Nanobody design against a VapC family toxin

The target is a type II toxin-antitoxin system VapC family toxin from Deltaproteobacteria bacterium.

Target sequence: MRGTSSVARLASHATGVGVADDLRWTIDTAPLLTYLAGSPQVLPRRARRALEAARAGRGRIGVCTVSLFEVALLAERGCVTLGRPFDAWCDLLERTPGLGLLPLERPHISEARALPLLRDPFDRLIAGTALALGLPLITPDRRIAGAGRLKIVW

Starting nanobody, numbered sequentially along the chain: DVQLQESGGGSVQAGGSLTLSCTASGLKFRMNLMGWYRQAPGKERELIATIDYKGSPGYKDSVQGRFIITRDNTGDNTKSTVTLQMNRLKPEDTAVYYCNTLEVLGGRQTWGQGTRVTVSS

Folding the sequences together gives this model.
Amino acid sequence: MRGTSSVARLASHATGVGVADDLRWTIDTAPLLTYLAGSPQVLPRRARRALEAARAGRGRIGVCTVSLFEVALLAERGCVTLGRPFDAWCDLLERTPGLGLLPLERPHISEARALPLLRDPFDRLIAGTALALGLPLITPDRRIAGAGRLKIVW
Amino acid sequence: DVQLQESGGGSVQAGGSLTLSCTASGLKFRMNLMGWYRQAPGKERELIATIDYKGSPGYKDSVQGRFIITRDNTGDNTKSTVTLQMNRLKPEDTAVYYCNTLEVLGGRQTWGQGTRVTVSS
């Protein structure tokens, strides 16, 4: 459908559809943690390019808030070291150039329900979020890649 | 405090192989984000390989396809043993090799003595 001239485009813009306008990727918890550890150089070229572009202001990478809870649990178990209290860590994450938090919402859950072969609920919700937004997911996880319909950056 | 023990270094001809071992002790849990670093003479220490908490490896381009990082999951929960299999070694791989845990969003790292690798042409 071609809209009428500039008036139709202006009306669509004015309705606040633009909150996710520069959102170009989503990211899984594990590669997020590698990136935040200052280690993008060990990520594959496609993932590294996405992160570099986002840092440079050419789109943003969405971090599902489900990943925040996963990090909290990992830190409680000693699987990752945050170096500071969790809430202070989240504040630093939110100030990281090129990243944006993605609250978990019902359409994300609806898409996650369609992915029953993903057994890990964090993986399933993160993948469901990427599907609902129509965005590629940065992940090395072959189980997520194998779930189908999802665009993978790795 | 985390204590790091690197081993397996030595001298080898170009094209050869070496396997490095790292034991990190004093950990809360052995499935930490771990990495191998190296420092060539006159250069800064660089991260070259990682293994994340799910066991997924990552590699710097200069070692991708030649080095293999693995973790031994059969030990004490307070220790992590990580190996670096280095194949098709080049003189440019000559360095002191270190392992460490990685802190997410910064922090200070304590370093072991490392293990020296010399690759002659």

All structures and changes in binding described here are computed, not measured.

The first design makes the nanobody swaps L102->M and L105->E in CDR3 and is predicted to be harmless, leaving the starting sequence as the baseline. M102 rests on target A37 as leucine does. E105 gives up target L36, W89 and L93 but forms a salt bridge with target R84, which may offset the lost nonpolar contact.

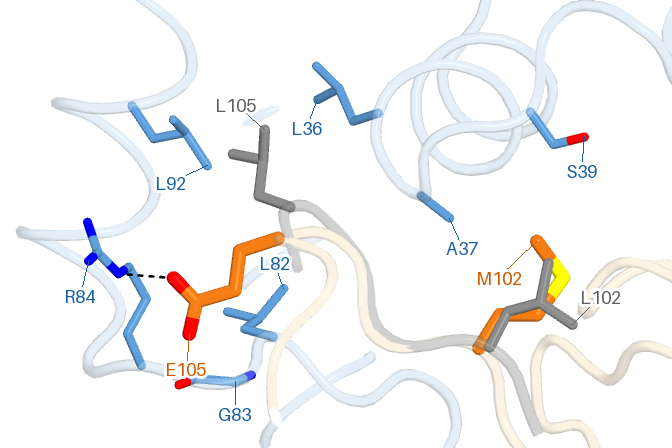
L105->E and L102->M near target A37, R84 and L92, with old side chains gray, new ones orange and target residues blue. Here and below, any dashes link polar atoms that lie close in one sampled model; some don't hold up in repeat predictions, and the text doesn't count them.

Pairing T50->Y in CDR2 with V104->L in CDR3 is predicted to impair binding severely. In the baseline, T50 touches target V42, and V104 sits among target L33, L36 and W89. The variant cannot be placed reliably, so crowding by the larger side chains is only a guess.

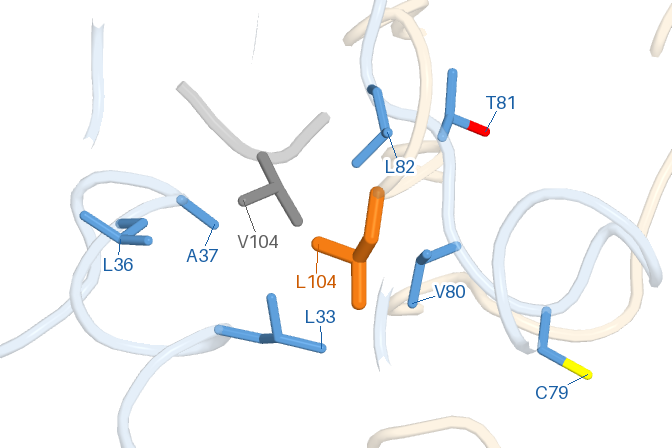
V104->L overlaid on the baseline pose, near target L33, L36 and T81.

With S56->Q and Y59->F in CDR2, the design ranks higher and becomes the baseline. The longer glutamine lies against target P140, which serine only grazes, while F59 keeps the backbone hydrogen bond to target V42. Binder K28 also gains contact with target R77, and binder Y53 trades target L33 for C79. The added reach at 56 may help, but the two swaps cannot be judged separately.

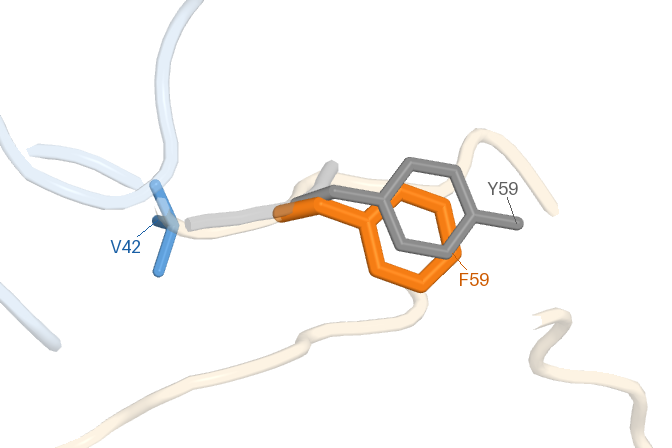
Y59->F beside target V42.

E103->W with V104->Y, both in CDR3, is expected to reduce affinity. Tryptophan loses the glutamate's hydrogen bond to the backbone of target G83. Tyrosine still meets target L33 and W89 but loses target L36 and the backbone hydrogen bonds to target T81 and W89. The rings may be too bulky for the loop to lie close.

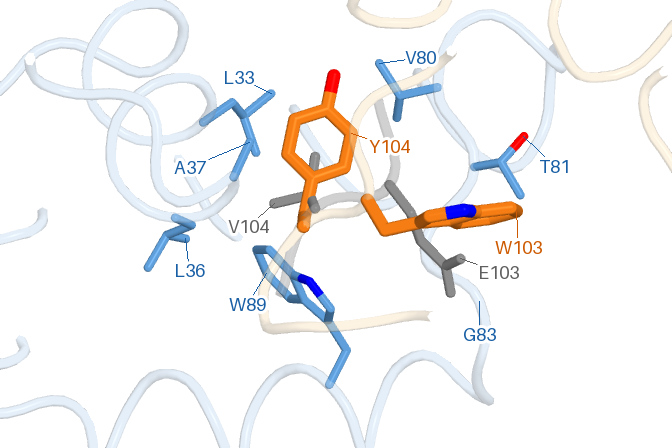
V104->Y and E103->W with target L33, T81, G83 and W89.

For L33->I in the binder's CDR1 plus F59->Y, the predicted effect is strongly negative. I33 touches the target's own L33 in place of A37 and loses the backbone hydrogen bond to target C79. Y59 keeps its bond to target V42. Branching near the backbone may unsettle CDR1, though the return to tyrosine could also contribute.

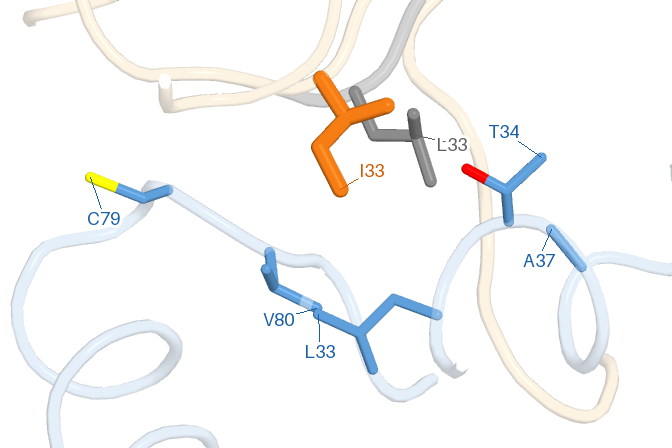
Binder L33->I near target L33, A37 and C79.

A design carrying Q56->N and L105->V ranks far lower. Both swaps shorten a contacting side chain: Q56 reaches target P140, and L105 nestles against target L36, W89, L92 and L93. Lost reach is a plausible cause, but the variant has no dependable structure to show it.

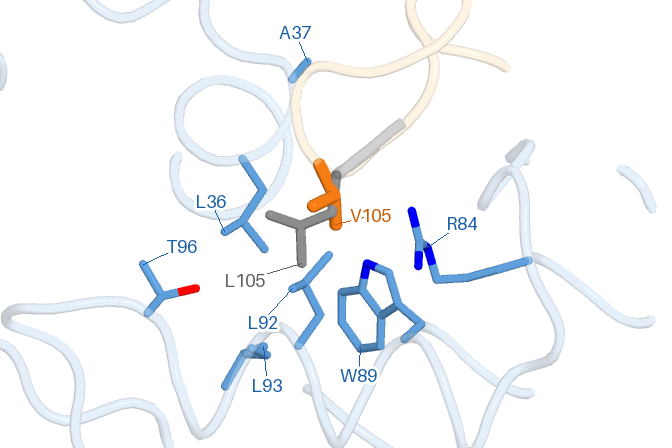
L105->V with target L36, W89, L92 and L93.

Together, F59->L and V104->G are predicted to be very harmful. Their backbone hydrogen bonds to target V42 and T81 survive, but glycine has no side chain to set against target L33, L36 and W89. Binder K28 also lets go of target E76 and R77. Backbone pairing alone seems insufficient when this hydrophobic pocket is left empty.

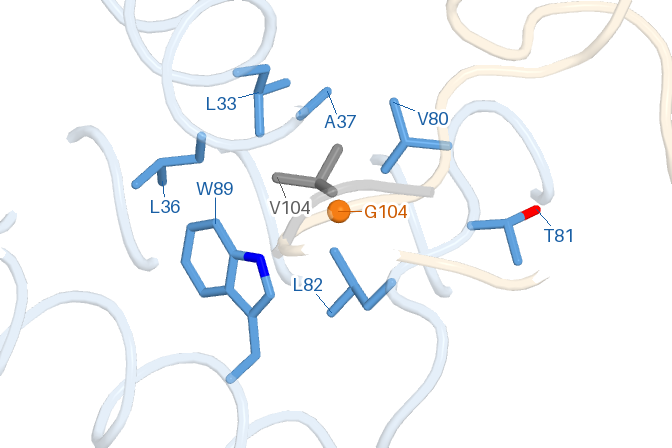
V104->G with target L33, L36, T81 and W89.

The CDR3 swaps E103->Q and L105->M are predicted to improve binding, and both join the baseline. Q103 stays on target T81 but loses target L82 and G83. M105 keeps all of leucine's partners, including backbone hydrogen bonds with target L36 and R84, and binder Y53 gains target V80. Flexible methionine may fit the nonpolar surface more comfortably, but the contacts do not clearly explain the gain.

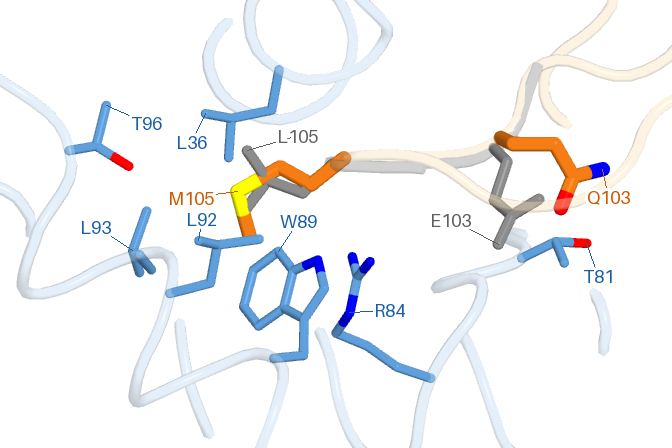
L105->M and E103->Q near target L36, T81, W89 and L93.

Combining F29->I in CDR1 with Y53->V in CDR2 is predicted to impair binding. F29 lies along target R77, G78 and C79, whereas isoleucine finds no lasting partner. V53 touches only target L33, giving up the tyrosine's hydrogen bond to the backbone of target A30 and its contacts with target A30, L74, C79 and V80. The smaller side chains probably cannot cover what the rings do.

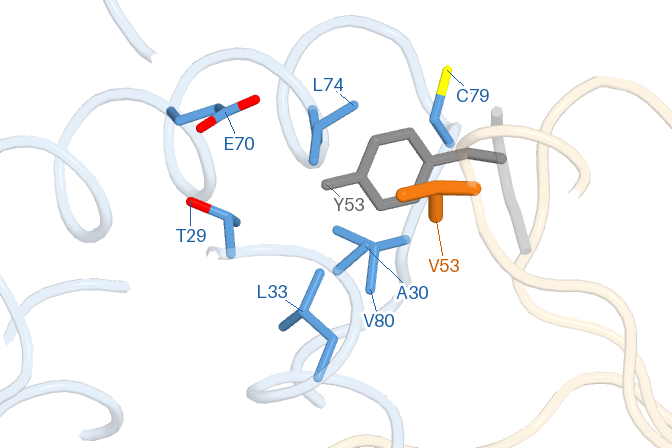
Y53->V among target A30, L33, L74 and C79.

Y53->F with V104->I ranks lower. Lacking the hydroxyl, F53 loses the hydrogen bond to target A30, and it also leaves target C79 and V80. I104 adds contact with target A37 and L82 but loses the backbone hydrogen bond to target W89. The extra packing may not make up for these losses.

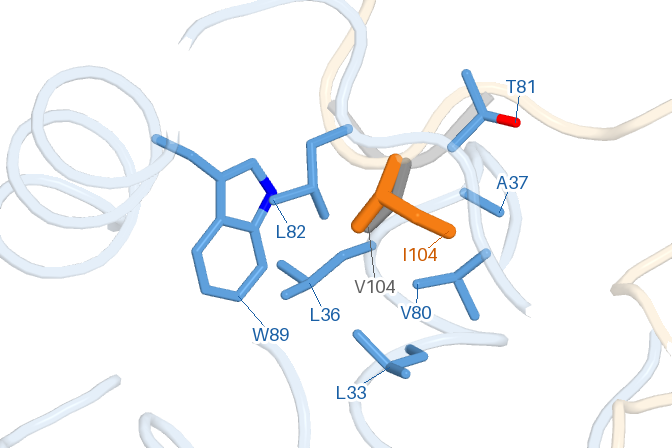
V104->I with target L33, A37, L82 and W89.

N32->D in CDR1 and G106->L in CDR3 are expected to reduce affinity sharply. In the baseline, N32 leans on target C79, and G106 skims target L82, G83 and R84. A new charge at 32 or lost flexibility at 106 could be responsible, but the modelled complex is too uncertain to tell.

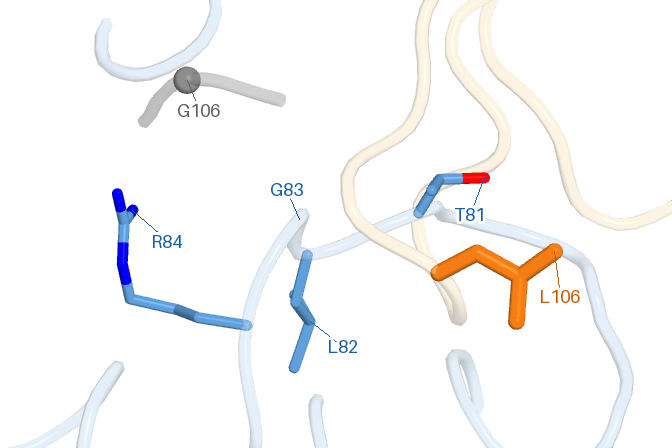
G106->L overlaid on the baseline pose, beside target L82, G83 and R84.

The predicted effect of F59->S with L102->G is strongly negative. S59 loses the backbone hydrogen bond to target V42 and only brushes that region, while G102 no longer holds target A37. Binder F29 and N32 also come away from target C79, suggesting that trimming these side chains loosens the wider interface.

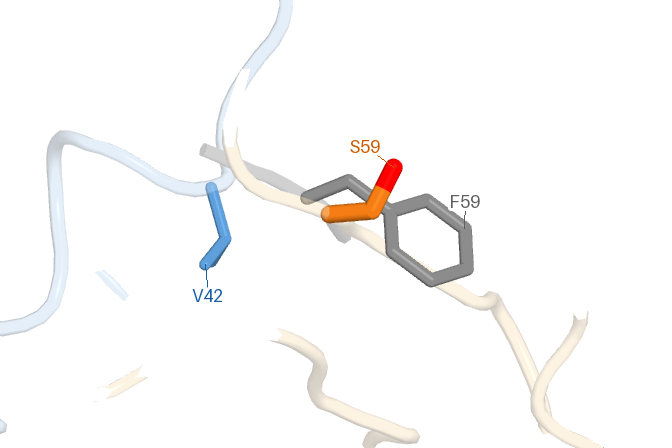
F59->S beside target V42.

Q56->S plus V104->I is predicted to be harmful. Serine again scarcely reaches target P140. Isoleucine picks up target L82 but loses target L36 and the hydrogen bond to target W89, and binder Y53 slips off target C79 and V80. Either swap could account for the decline.

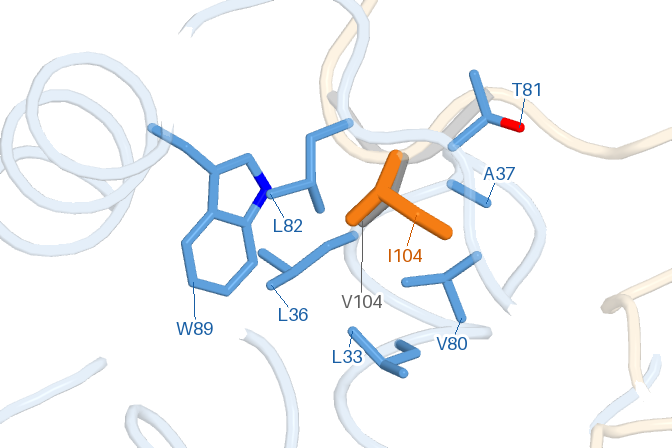
V104->I near target L36, T81, L82 and W89.

When V104->I comes with M105->L, the design ranks lower. L105 has the same partners as methionine, and I104 keeps those of valine while adding target A37 and L82. The contacts therefore do not explain the result, and touching more of the target is no guarantee of a better prediction.

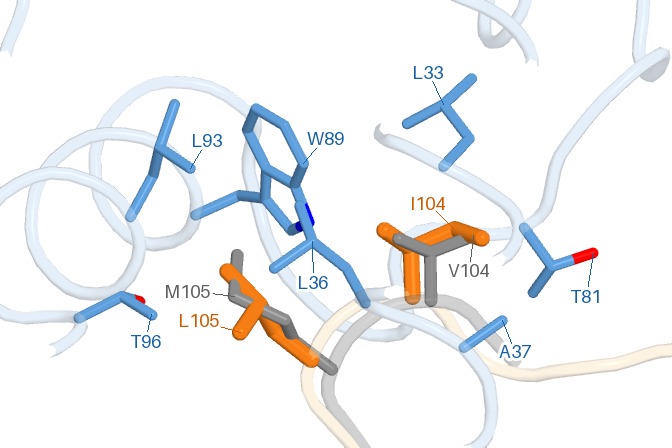
V104->I and M105->L with target L33, L36, W89 and L93.

Q103->E alongside V104->I is expected to reduce affinity. E103 rests on target T81 just as glutamine does. I104 gains target L82 but lacks the hydrogen bond to target W89, and binder K28 loses its bond to target E76. Isoleucine's poor showing with different partner swaps suggests that it fits less well than valine.

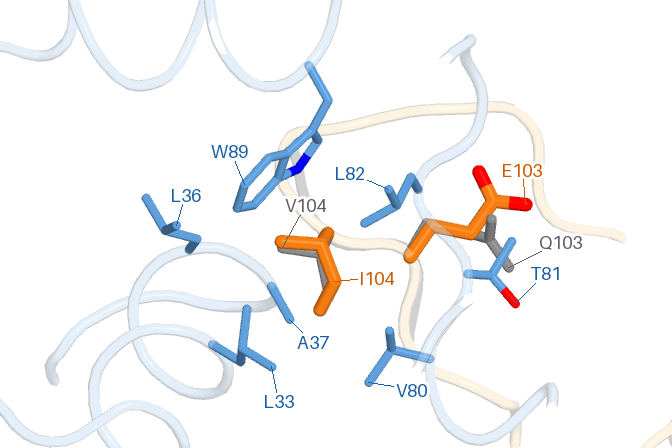
V104->I and Q103->E near target T81, L82 and W89.

N32->A and F59->P together are predicted to impair binding greatly. No trustworthy pose emerges, so any explanation is tentative. Proline lacks an amide hydrogen and constrains the chain, which could disrupt backbone pairing with target V42, while alanine offers target C79 less surface than asparagine does.

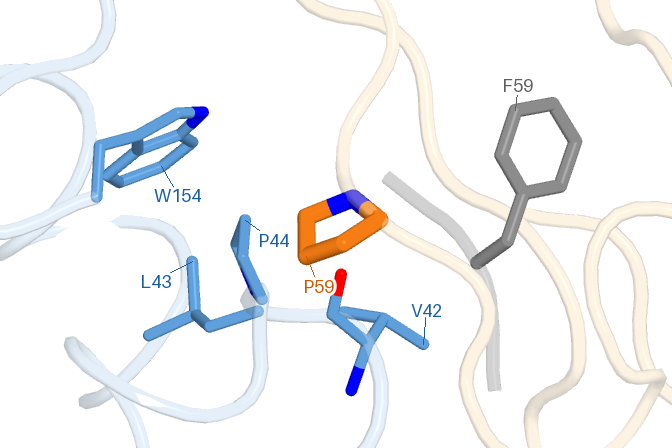
F59->P overlaid on the baseline pose, near target V42, L43 and P44.

With L102->I and V104->I, the design ranks far lower. I102 makes only glancing contact with target A37 and S39. I104 keeps target L33 and the bond to target T81 but loses target L36 and W89, and binder K28 and F29 lose contacts too. Two isoleucines so close together may keep CDR3 from seating properly.

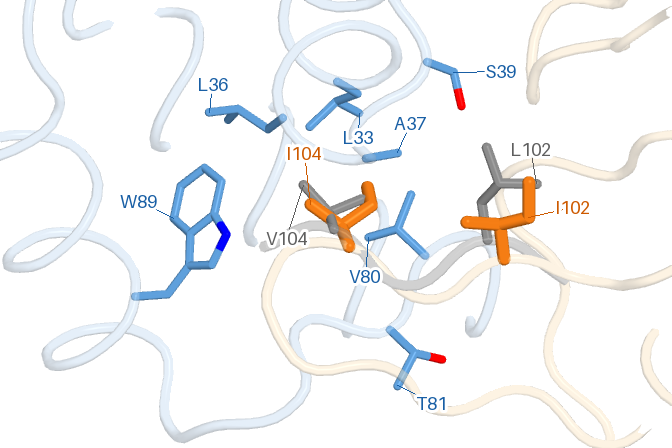
V104->I and L102->I with target L33, L36, A37 and W89.

The best design overall carries S56->Q, Y59->F, E103->Q and L105->M. It ranks far higher than the starting nanobody, and its interface is predicted with confidence.

Final sequence: DVQLQESGGGSVQAGGSLTLSCTASGLKFRMNLMGWYRQAPGKERELIATIDYKGQPGFKDSVQGRFIITRDNTGDNTKSTVTLQMNRLKPEDTAVYYCNTLQVMGGRQTWGQGTRVTVSS

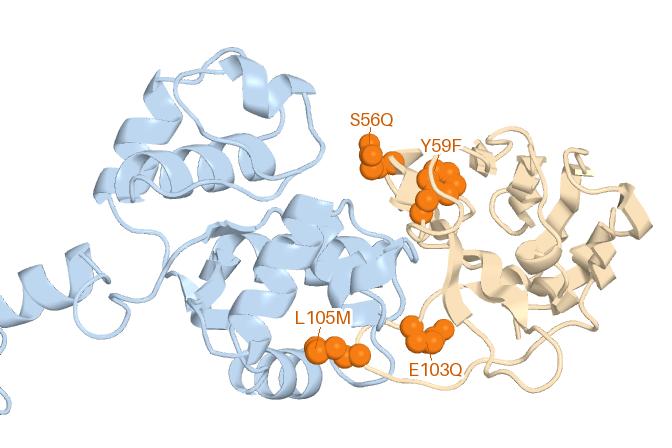
The final complex, with the target pale blue, the binder pale orange and the side chains changed by S56->Q, Y59->F, E103->Q and L105->M as orange spheres.

The predictions favor a binder whose CDR3 fills the hydrophobic patch formed by target L33, L36, W89, L92 and L93 while pairing its backbone with target T81 and L36. On the binder, that means leucine at 102, compact valine at 104, and glutamine at 103 together with long, flexible methionine at 105. In CDR1 and CDR2, they favor an aromatic ring at 29, asparagine at 32 and leucine at 33 around target C79, tyrosine at 53 bonding to target A30, glutamine at 56 reaching target P140, and phenylalanine at 59 with its backbone paired to target V42. Binder K54 and D61 add salt bridges to target D123 and R48, though neither is varied.

Because the swaps come in pairs, preferences at single positions remain inferences. The predictions argue most consistently against enlarging or removing the valine at binder position 104. They also disfavor designs that strip the rings from 29, 53 or 59, shorten 56, put isoleucine at 33 or 102, or combine a charge at 32 with bulk at 106.